# Reshaping a minibinder against Bacillus serine O-acetyltransferase

A lone tryptophan stood out at this site on Bacillus serine O-acetyltransferase, its broad ring set among strands rich in small residues, near a loop bearing both hydrophobic and charged side chains.

Target sequence: HILYKLDIPLMPRLMSEYAHSKTGIDIHPGAKIDTNFFIDHGTGIVIGQTSIIGKNVKIYQGVTLGALSIKNSNKYNQTEKQRHPTIEDDVTIYAGATILGGDTIIGRGTVIGGNVWVTKSIPSYSKVVNLPNIQIQSSRL

Starting 90-residue minibinder: SEEKVRILASLFKEIAKEEGLENALEVLSQMYEAADDDELMEKRVEFVQEKGLQNIFRRVLRAIDKLDIDAEEFKKAFELFKKEVKEENQ

This is the structural model for those sequences.
Amino acid sequence: HILYKLDIPLMPRLMSEYAHSKTGIDIHPGAKIDTNFFIDHGTGIVIGQTSIIGKNVKIYQGVTLGALSIKNSNKYNQTEKQRHPTIEDDVTIYAGATILGGDTIIGRGTVIGGNVWVTKSIPSYSKVVNLPNIQIQSSRL
Amino acid sequence: SEEKVRILASLFKEIAKEEGLENALEVLSQMYEAADDDELMEKRVEFVQEKGLQNIFRRVLRAIDKLDIDAEEFKKAFELFKKEVKEENQ
Repeated sequence: HILYKLDIPLMPRLMSEYAHSKTGIDIHPGAKIDTNFFIDHGTGIVIGQTSIIGKNVKIYQGVTLGALSIKNSNKYNQTEKQRHPTIEDDVTIYAGATILGGDTIIGRGTVIGGNVWVTKSIPSYSKVVNLPNIQIQSSRL
Repeated sequence: SEEKVRILASLFKEIAKEEGLENALEVLSQMYEAADDDELMEKRVEFVQEKGLQNIFRRVLRAIDKLDIDAEEFKKAFELFKKEVKEENQ
């Protein structure tokens, strides 16, 4: 449907790699993806049905563009409701990041760091990173 | 559909085997309570992250998207999973 109307420069390469080795790349054909979409190390990626991806977006392995909630089939607007994020132009999403929700917009030029979880919109030209805490507990026995 | 429910329940069992039954039950219970509620689900993401169980949550969310699961199907899959776990302990 909508996927067949989009040019995705990496799709033939991904199909070839899938044929030679089974990859965990699941891009729903309903996703709206603009030009120059690049997937690096395309393993473990999920892009949900109502995702909107702008131009020059780069995504690394293990990235999830998902719904925040579980759909309710009794809603009239379910087939047209956006439940997955919007990724604006020039965004880079590093490995293992999880971005959820149809109201979530990742602004132009933003960089999403590895393994970051995002459930709210991020302004343009931002850098979102985890600040990891390491707690070391030693046993004396 | 019934097939989706069975597939999802099978995934829940796989997660329980890999991550521990208690951990799987906690995450699935949180999602069960929030299945129909976007705002509550967002808070459950935060709660699960505090416990370090976010990988389970992500696996379940990804399966829900891939299988096009609705809230009723999710709840049925969780009930089926709990039933099968109880039967295996007999």

Every structure and outcome here was a computational prediction, and none came from an assay.

The binder's helices 3 and 4 met target Trp117, helix 4 also lay across the neighbouring strands, and several binder residues touched the target loop from Leu68 onward. Each trial made one or more replacements in the incumbent, the best design up to that point.

## 1. p.Glu42Asp

Binder Glu42, in helix 3, touched target Leu68 and Thr119, hydrogen-bonded to the latter and formed a salt bridge with Lys120. The replacement seemed favorable to predicted binding and was carried forward. Asp42 kept both polar links and the Leu68 contact, while binder Met41 reached target Ser69. The shorter acid may have let the helix sit closer.

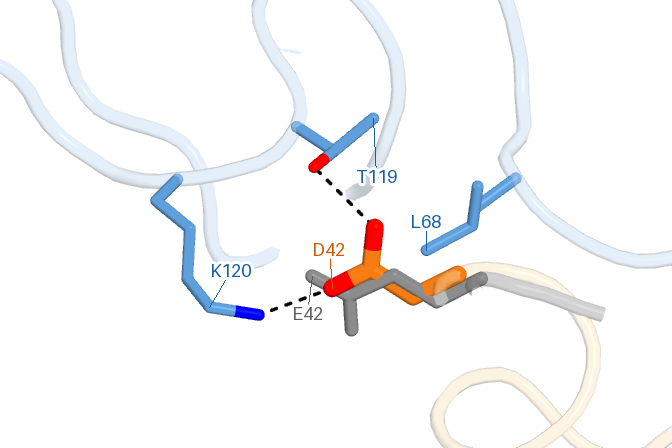
The p.Glu42Asp site, with the old side chain gray, the new one orange, and target Leu68, Thr119 and Lys120 blue. Each close-up shows one of several predicted models, with close polar atoms joined by dashes; the description keeps to bonds found in a majority of the models.

## 2. p.Glu72Arg

Binder Glu72, in helix 5, only grazed target Asn74. Predicted binding moved downward, and the incumbent stayed. Arginine brushed target Ser73, while binder Ala35 and Asp36 lost their hydrogen bonds to target Ile70 and Asn72. Reversing the charge beside this lysine-rich loop may have displaced it.

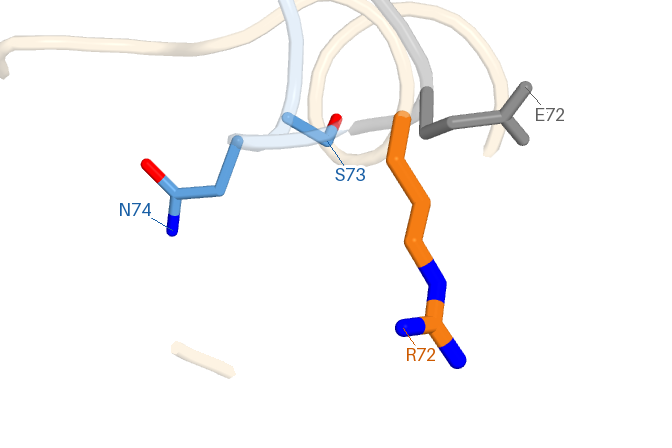
The p.Glu72Arg site with target Ser73 and Asn74.

## 3. p.Leu11Ile

Binder Leu11, in helix 1, had no lasting contact with the target. The replacement reduced modelled engagement and was dropped. Isoleucine made no lasting contact either, although binder Asp38 slipped off target Leu68. The contacts offered no clear explanation.

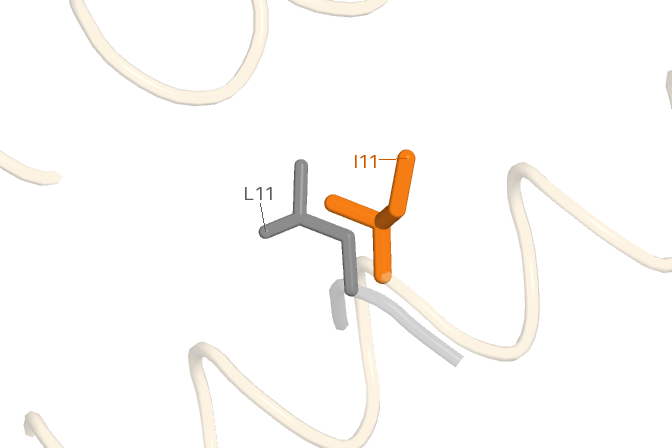
The p.Leu11Ile site, with no target residue near enough to draw.

## 4. p.Lys66Tyr

Binder Lys66, in helix 4, rested against target Asp26. With tyrosine, the binder was predicted to hold less firmly, so lysine stayed. The ring still touched Asp26, but removing a positive charge beside that acid probably carried a cost.

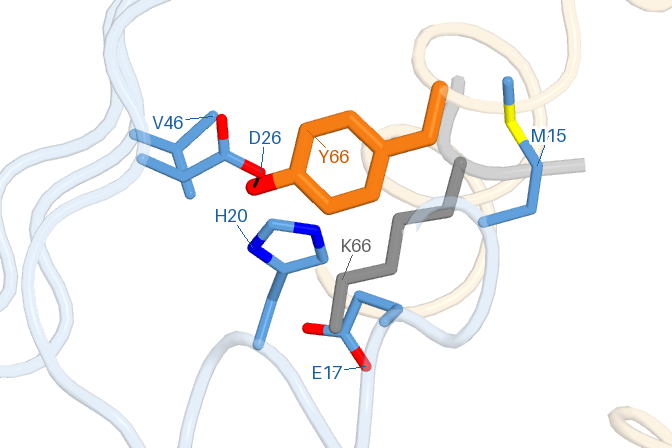
The p.Lys66Tyr site with target His20, Asp26 and Val46.

## 5. p.Ala35Ile

Binder Ala35, in a loop, shared a backbone hydrogen bond with target Ile70. Placed in the incumbent, isoleucine appeared unfavorable to computed binding and was discarded. It leaned on Ile70, but the backbone bond vanished and binder Asp36 and Asp38 lost contacts. A bulky, branched side chain may have held the two backbones apart.

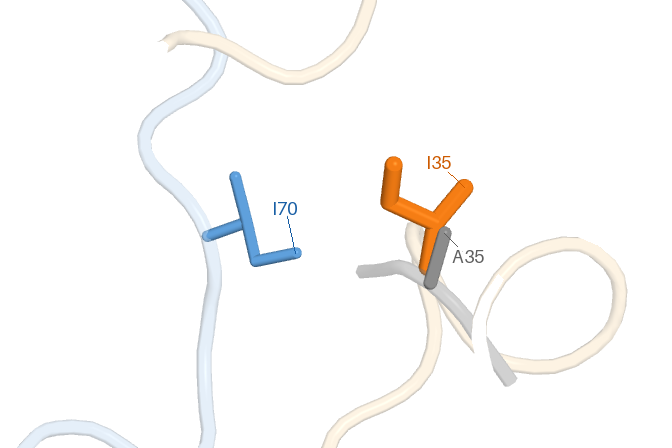
The p.Ala35Ile site with target Ile70.

## 6. p.Asp65Glu and p.Lys66Tyr

In helix 4, binder Asp65 touched and hydrogen-bonded to target His84, while binder Lys66 lay against target Asp26. The predicted direction for binding was upward, and both replacements entered the incumbent.

Glu65 kept the His84 contacts, reached target Val46 and Gly66, and hydrogen-bonded to the backbone of Ala67. Tyr66 touched target His20 and Asp26, while binder Arg58 lost some contacts. Because tyrosine alone had fared worse, the gain probably came from glutamate's extra reach, although glutamate was not tried alone.

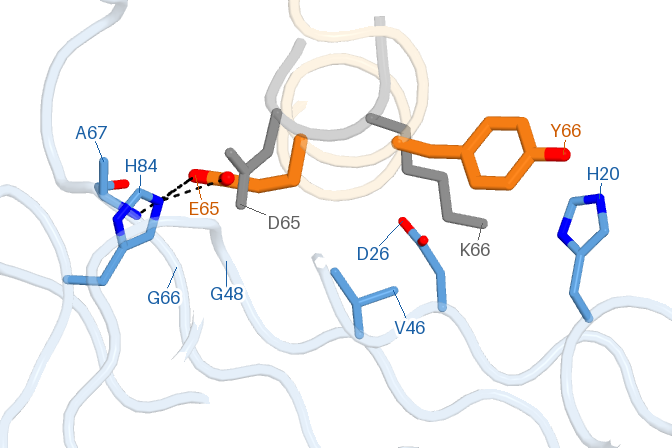
The p.Asp65Glu and p.Lys66Tyr sites with target His20, Asp26, Val46, Ala67 and His84.

## 7. p.Arg62Leu

Binder Arg62, in helix 4, touched target Val46 and Thr64 and hydrogen-bonded to Thr64 and the Gly44 backbone. Modelled engagement fell far below the incumbent's, and arginine stayed. Leucine retained only the Val46 contact. This patch apparently suited a long hydrogen-bond donor, a role that a hydrocarbon side chain could not fill.

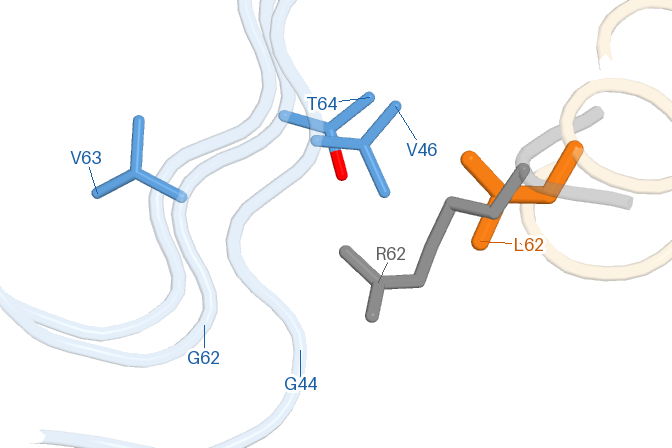
The p.Arg62Leu site with target Gly44, Val46 and Thr64.

## 8. p.Glu65Phe

Binder Glu65 lay against target Val46 and Gly66, bonding to His84 and the Ala67 backbone. With phenylalanine, the binder was expected to hold far less firmly, and glutamate remained. The ring settled against target His28, Val46, Ile47 and Gly48. Its new packing apparently could not repay the lost hydrogen bonds.

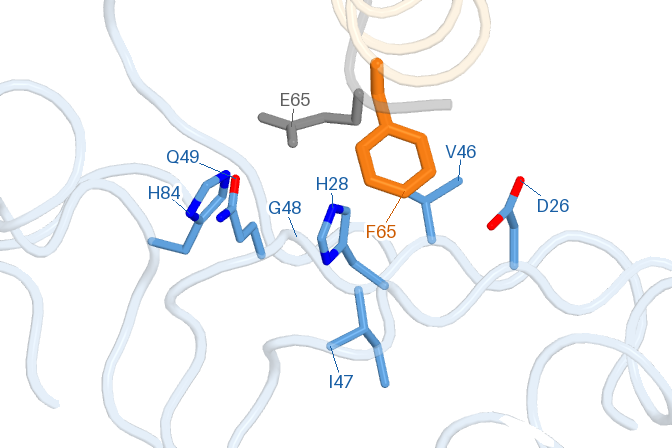
The p.Glu65Phe site with target His28, Val46, Ile47, Gly48 and His84.

## 9. p.Glu65Thr

Binder Glu65, the link to target Ala67 and His84, next became threonine. This appeared unfavorable to predicted binding and was not kept. Thr65 touched only target Val46, and binder Gln49 left target Trp117. Polarity without sufficient length seemed inadequate here.

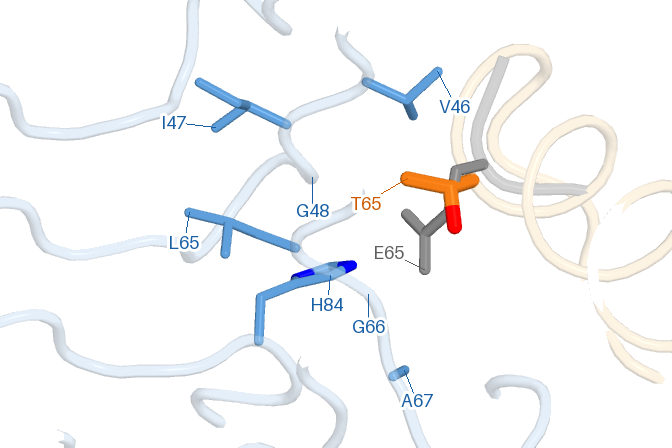
The p.Glu65Thr site with target Val46, Ala67 and His84.

## 10. p.Ala35Ser

Binder Ala35 met target Ile70 backbone to backbone. With serine, predicted binding moved in neither direction appreciably, so alanine stayed. Ser35 preserved the hydrogen bond that isoleucine had lost, suggesting that small size mattered more than polarity.

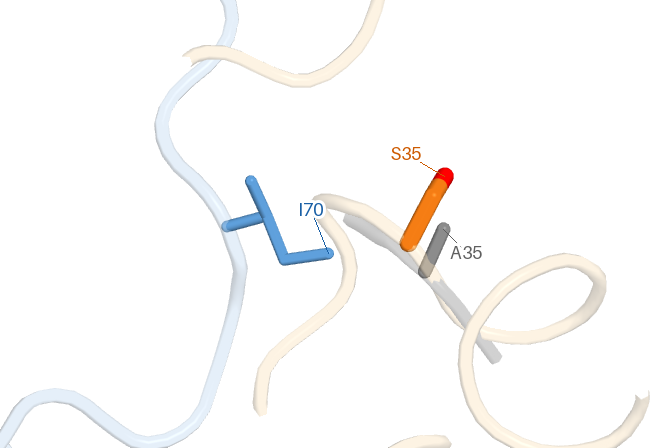
The p.Ala35Ser site with target Ile70.

## 11. p.Asp36Gln and p.Asp42Tyr

Binder Asp36, in a loop, hydrogen-bonded to target Asn72 and paired with Lys75, while binder Asp42 engaged target Leu68, Thr119 and Lys120. Computed engagement was comparable to the incumbent's, and neither replacement was adopted.

Gln36 made no persistent contact, and Tyr42 lay on target Leu68 and Thr119. The binder shifted, bringing its Leu40 and the backbone of its Met41 against target Leu68. New contacts may have offset the lost polar links, but the two replacements' effects could not be separated.

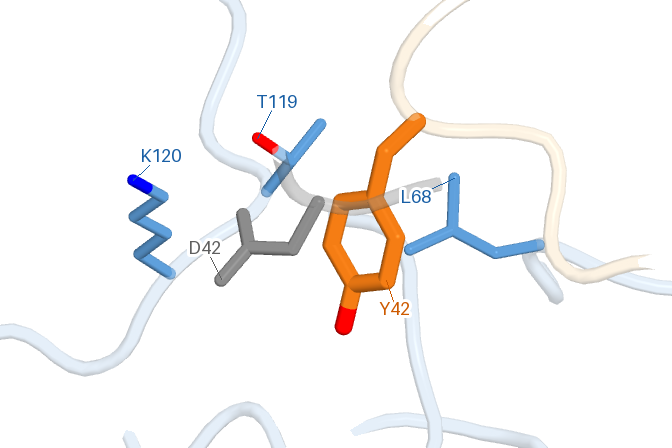
The p.Asp42Tyr site with target Leu68, Thr119 and Lys120.

## 12. p.Asp36Gly

Binder Asp36, the partner of target Asn72 and Lys75, was now replaced alone. With glycine, the predicted hold was far weaker, and aspartate stayed. Gly36 took over binder Ala35's backbone bond to target Ile70, while binder Asp38 lost its bond to the target Ser69 backbone. Since glutamine had also shed the aspartate's contacts in the tolerated pair, glycine's flexibility may have been the greater problem.

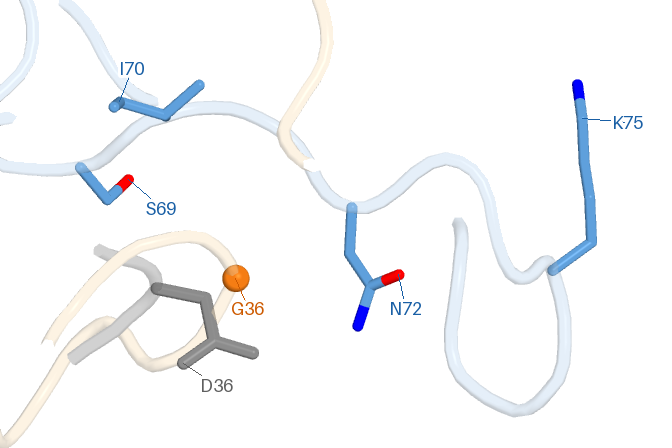
The p.Asp36Gly site with target Ser69, Ile70, Asn72 and Lys75.

## 13. p.Tyr66Arg

Binder Tyr66 rested on target His20 and Asp26. Arginine seemed favorable to modelled binding and joined the incumbent. It touched target Asp26 and Val46. Although no salt bridge appeared, a positive charge near Asp26 could explain why both lysine and arginine outperformed tyrosine.

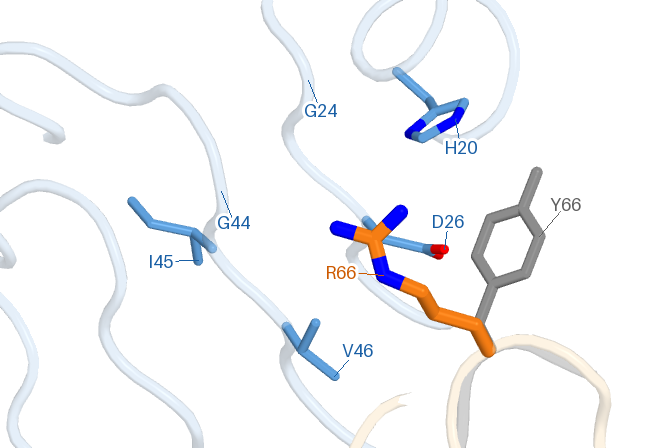
The p.Tyr66Arg site with target His20, Asp26 and Val46.

## 14. p.Phe57Val

Binder Phe57, in helix 4, lay against target Trp117. The prediction for binding pointed downward, so phenylalanine remained. Valine still touched the tryptophan, but binder Asp38 and Asp42 lost hydrogen bonds. The smaller side chain probably covered the broad ring less well and altered the binder's seating.

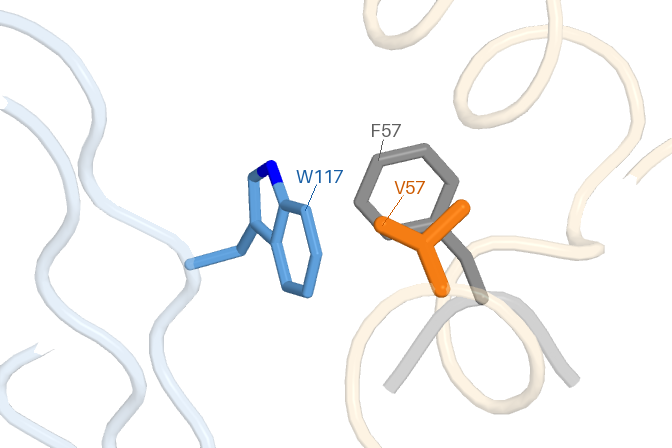
The p.Phe57Val site with target Trp117.

## 15. p.Arg58Met

Binder Arg58, in helix 4, leaned on target Trp117 and hydrogen-bonded to Thr64, Thr98 and the Gly62 backbone. The replacement sharply reduced predicted engagement and was dropped. Methionine touched the tryptophan and both threonines but made none of those bonds, suggesting that filling the space was insufficient without arginine's polar tip.

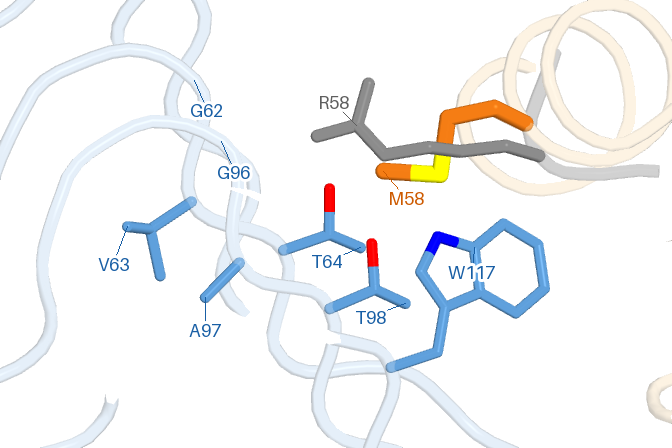
The p.Arg58Met site with target Gly62, Thr64, Thr98 and Trp117.

## 16. p.Glu65Ser

Binder Glu65 still bonded to target Ala67 and His84. With serine, the binder was predicted to hold much less firmly, and the incumbent stood. Ser65 merely skimmed target Val46 and Gly48. It apparently lacked both glutamate's reach and the modest packing that threonine had offered.

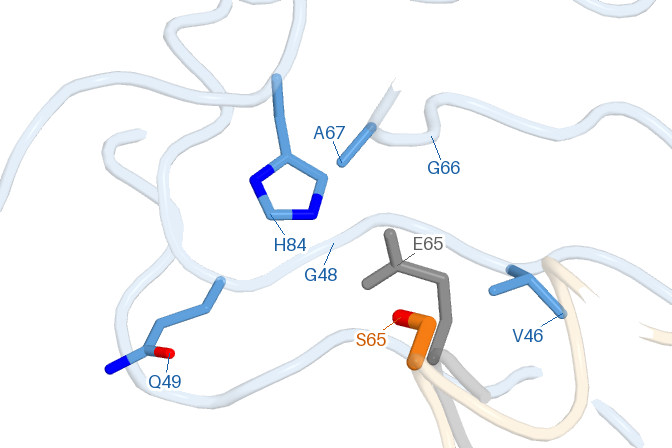
The p.Glu65Ser site with target Val46, Gly48, Ala67 and His84.

## 17. p.Asp42Pro

Binder Asp42 touched target Leu68, bonded to Thr119 and paired with Lys120. Proline appeared strongly unfavorable to computed binding and was rejected. It kept only the Leu68 contact. Tyrosine had lost the same polar links in the tolerated pair, so proline, which lacks a backbone amide hydrogen, probably also strained helix 3.

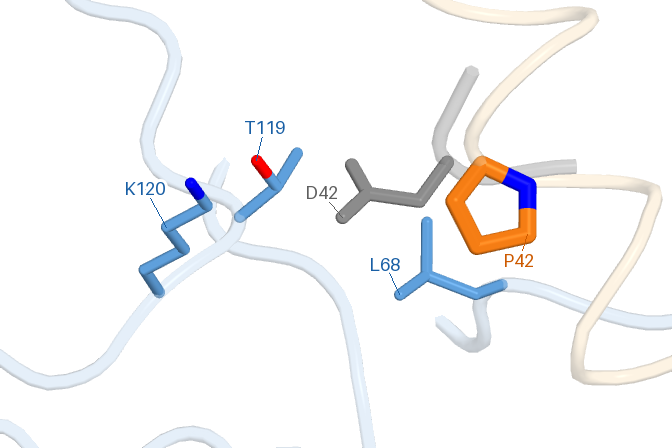
The p.Asp42Pro site with target Leu68, Thr119 and Lys120.

## 18. p.Leu61Phe

Binder Leu61, in helix 4, sat against target Leu100. Predicted binding went steeply downward, and leucine stayed. Phenylalanine touched target Leu68 as well as Leu100, but binder Arg58 lost its bonds to target Thr64 and Thr98. The larger ring may have disturbed that arginine, one helical turn away.

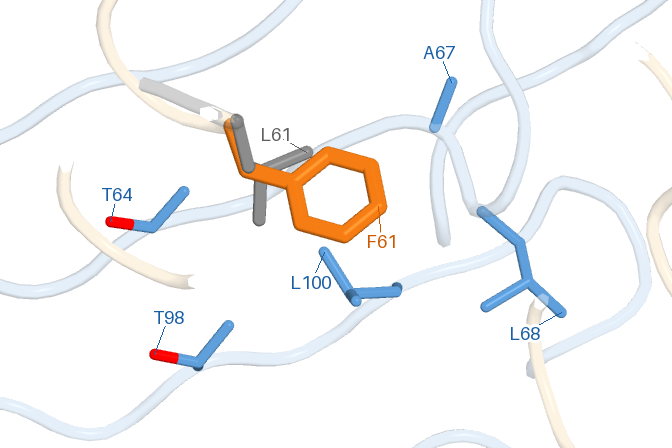
The p.Leu61Phe site with target Thr64, Leu68, Thr98 and Leu100.

## What the predictions favored

The best design emerged from trial 13 and carried p.Glu42Asp, p.Asp65Glu and p.Lys66Arg. It was predicted to bind far better than the starting design, with a confidently modelled interface.

Final sequence: SEEKVRILASLFKEIAKEEGLENALEVLSQMYEAADDDELMDKRVEFVQEKGLQNIFRRVLRAIERLDIDAEEFKKAFELFKKEVKEENQ

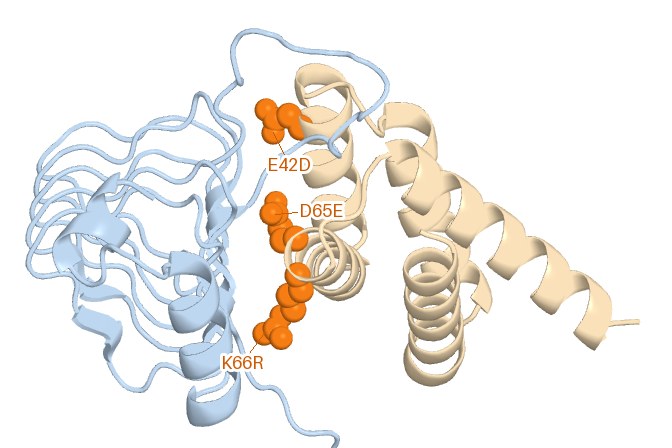
The whole final complex, with the target pale blue, the binder pale orange, and side chains differing from the start as orange spheres.

The predictions favored an interface carried by binder helix 4, with long polar side chains reaching the target's backbone and small polar groups. Binder Arg58 and Arg62 supplied hydrogen bonds to target threonines and glycines, binder Glu65 spanned target Ala67 and His84, and a positive residue at binder position 66 suited target Asp26. Hydrophobic positions were sensitive to size: binder Phe57 suited target Trp117, and binder Leu61 suited target Leu100.

Elsewhere on the binder, the models favored a small residue at 35, aspartate over glutamate at 42, and keeping Leu11 and Glu72. They argued against glycine at 36, proline at 42, an aromatic ring at 61, short side chains at 65, and trading the hydrogen bonds at 58, 62 or 65 for hydrophobic contact.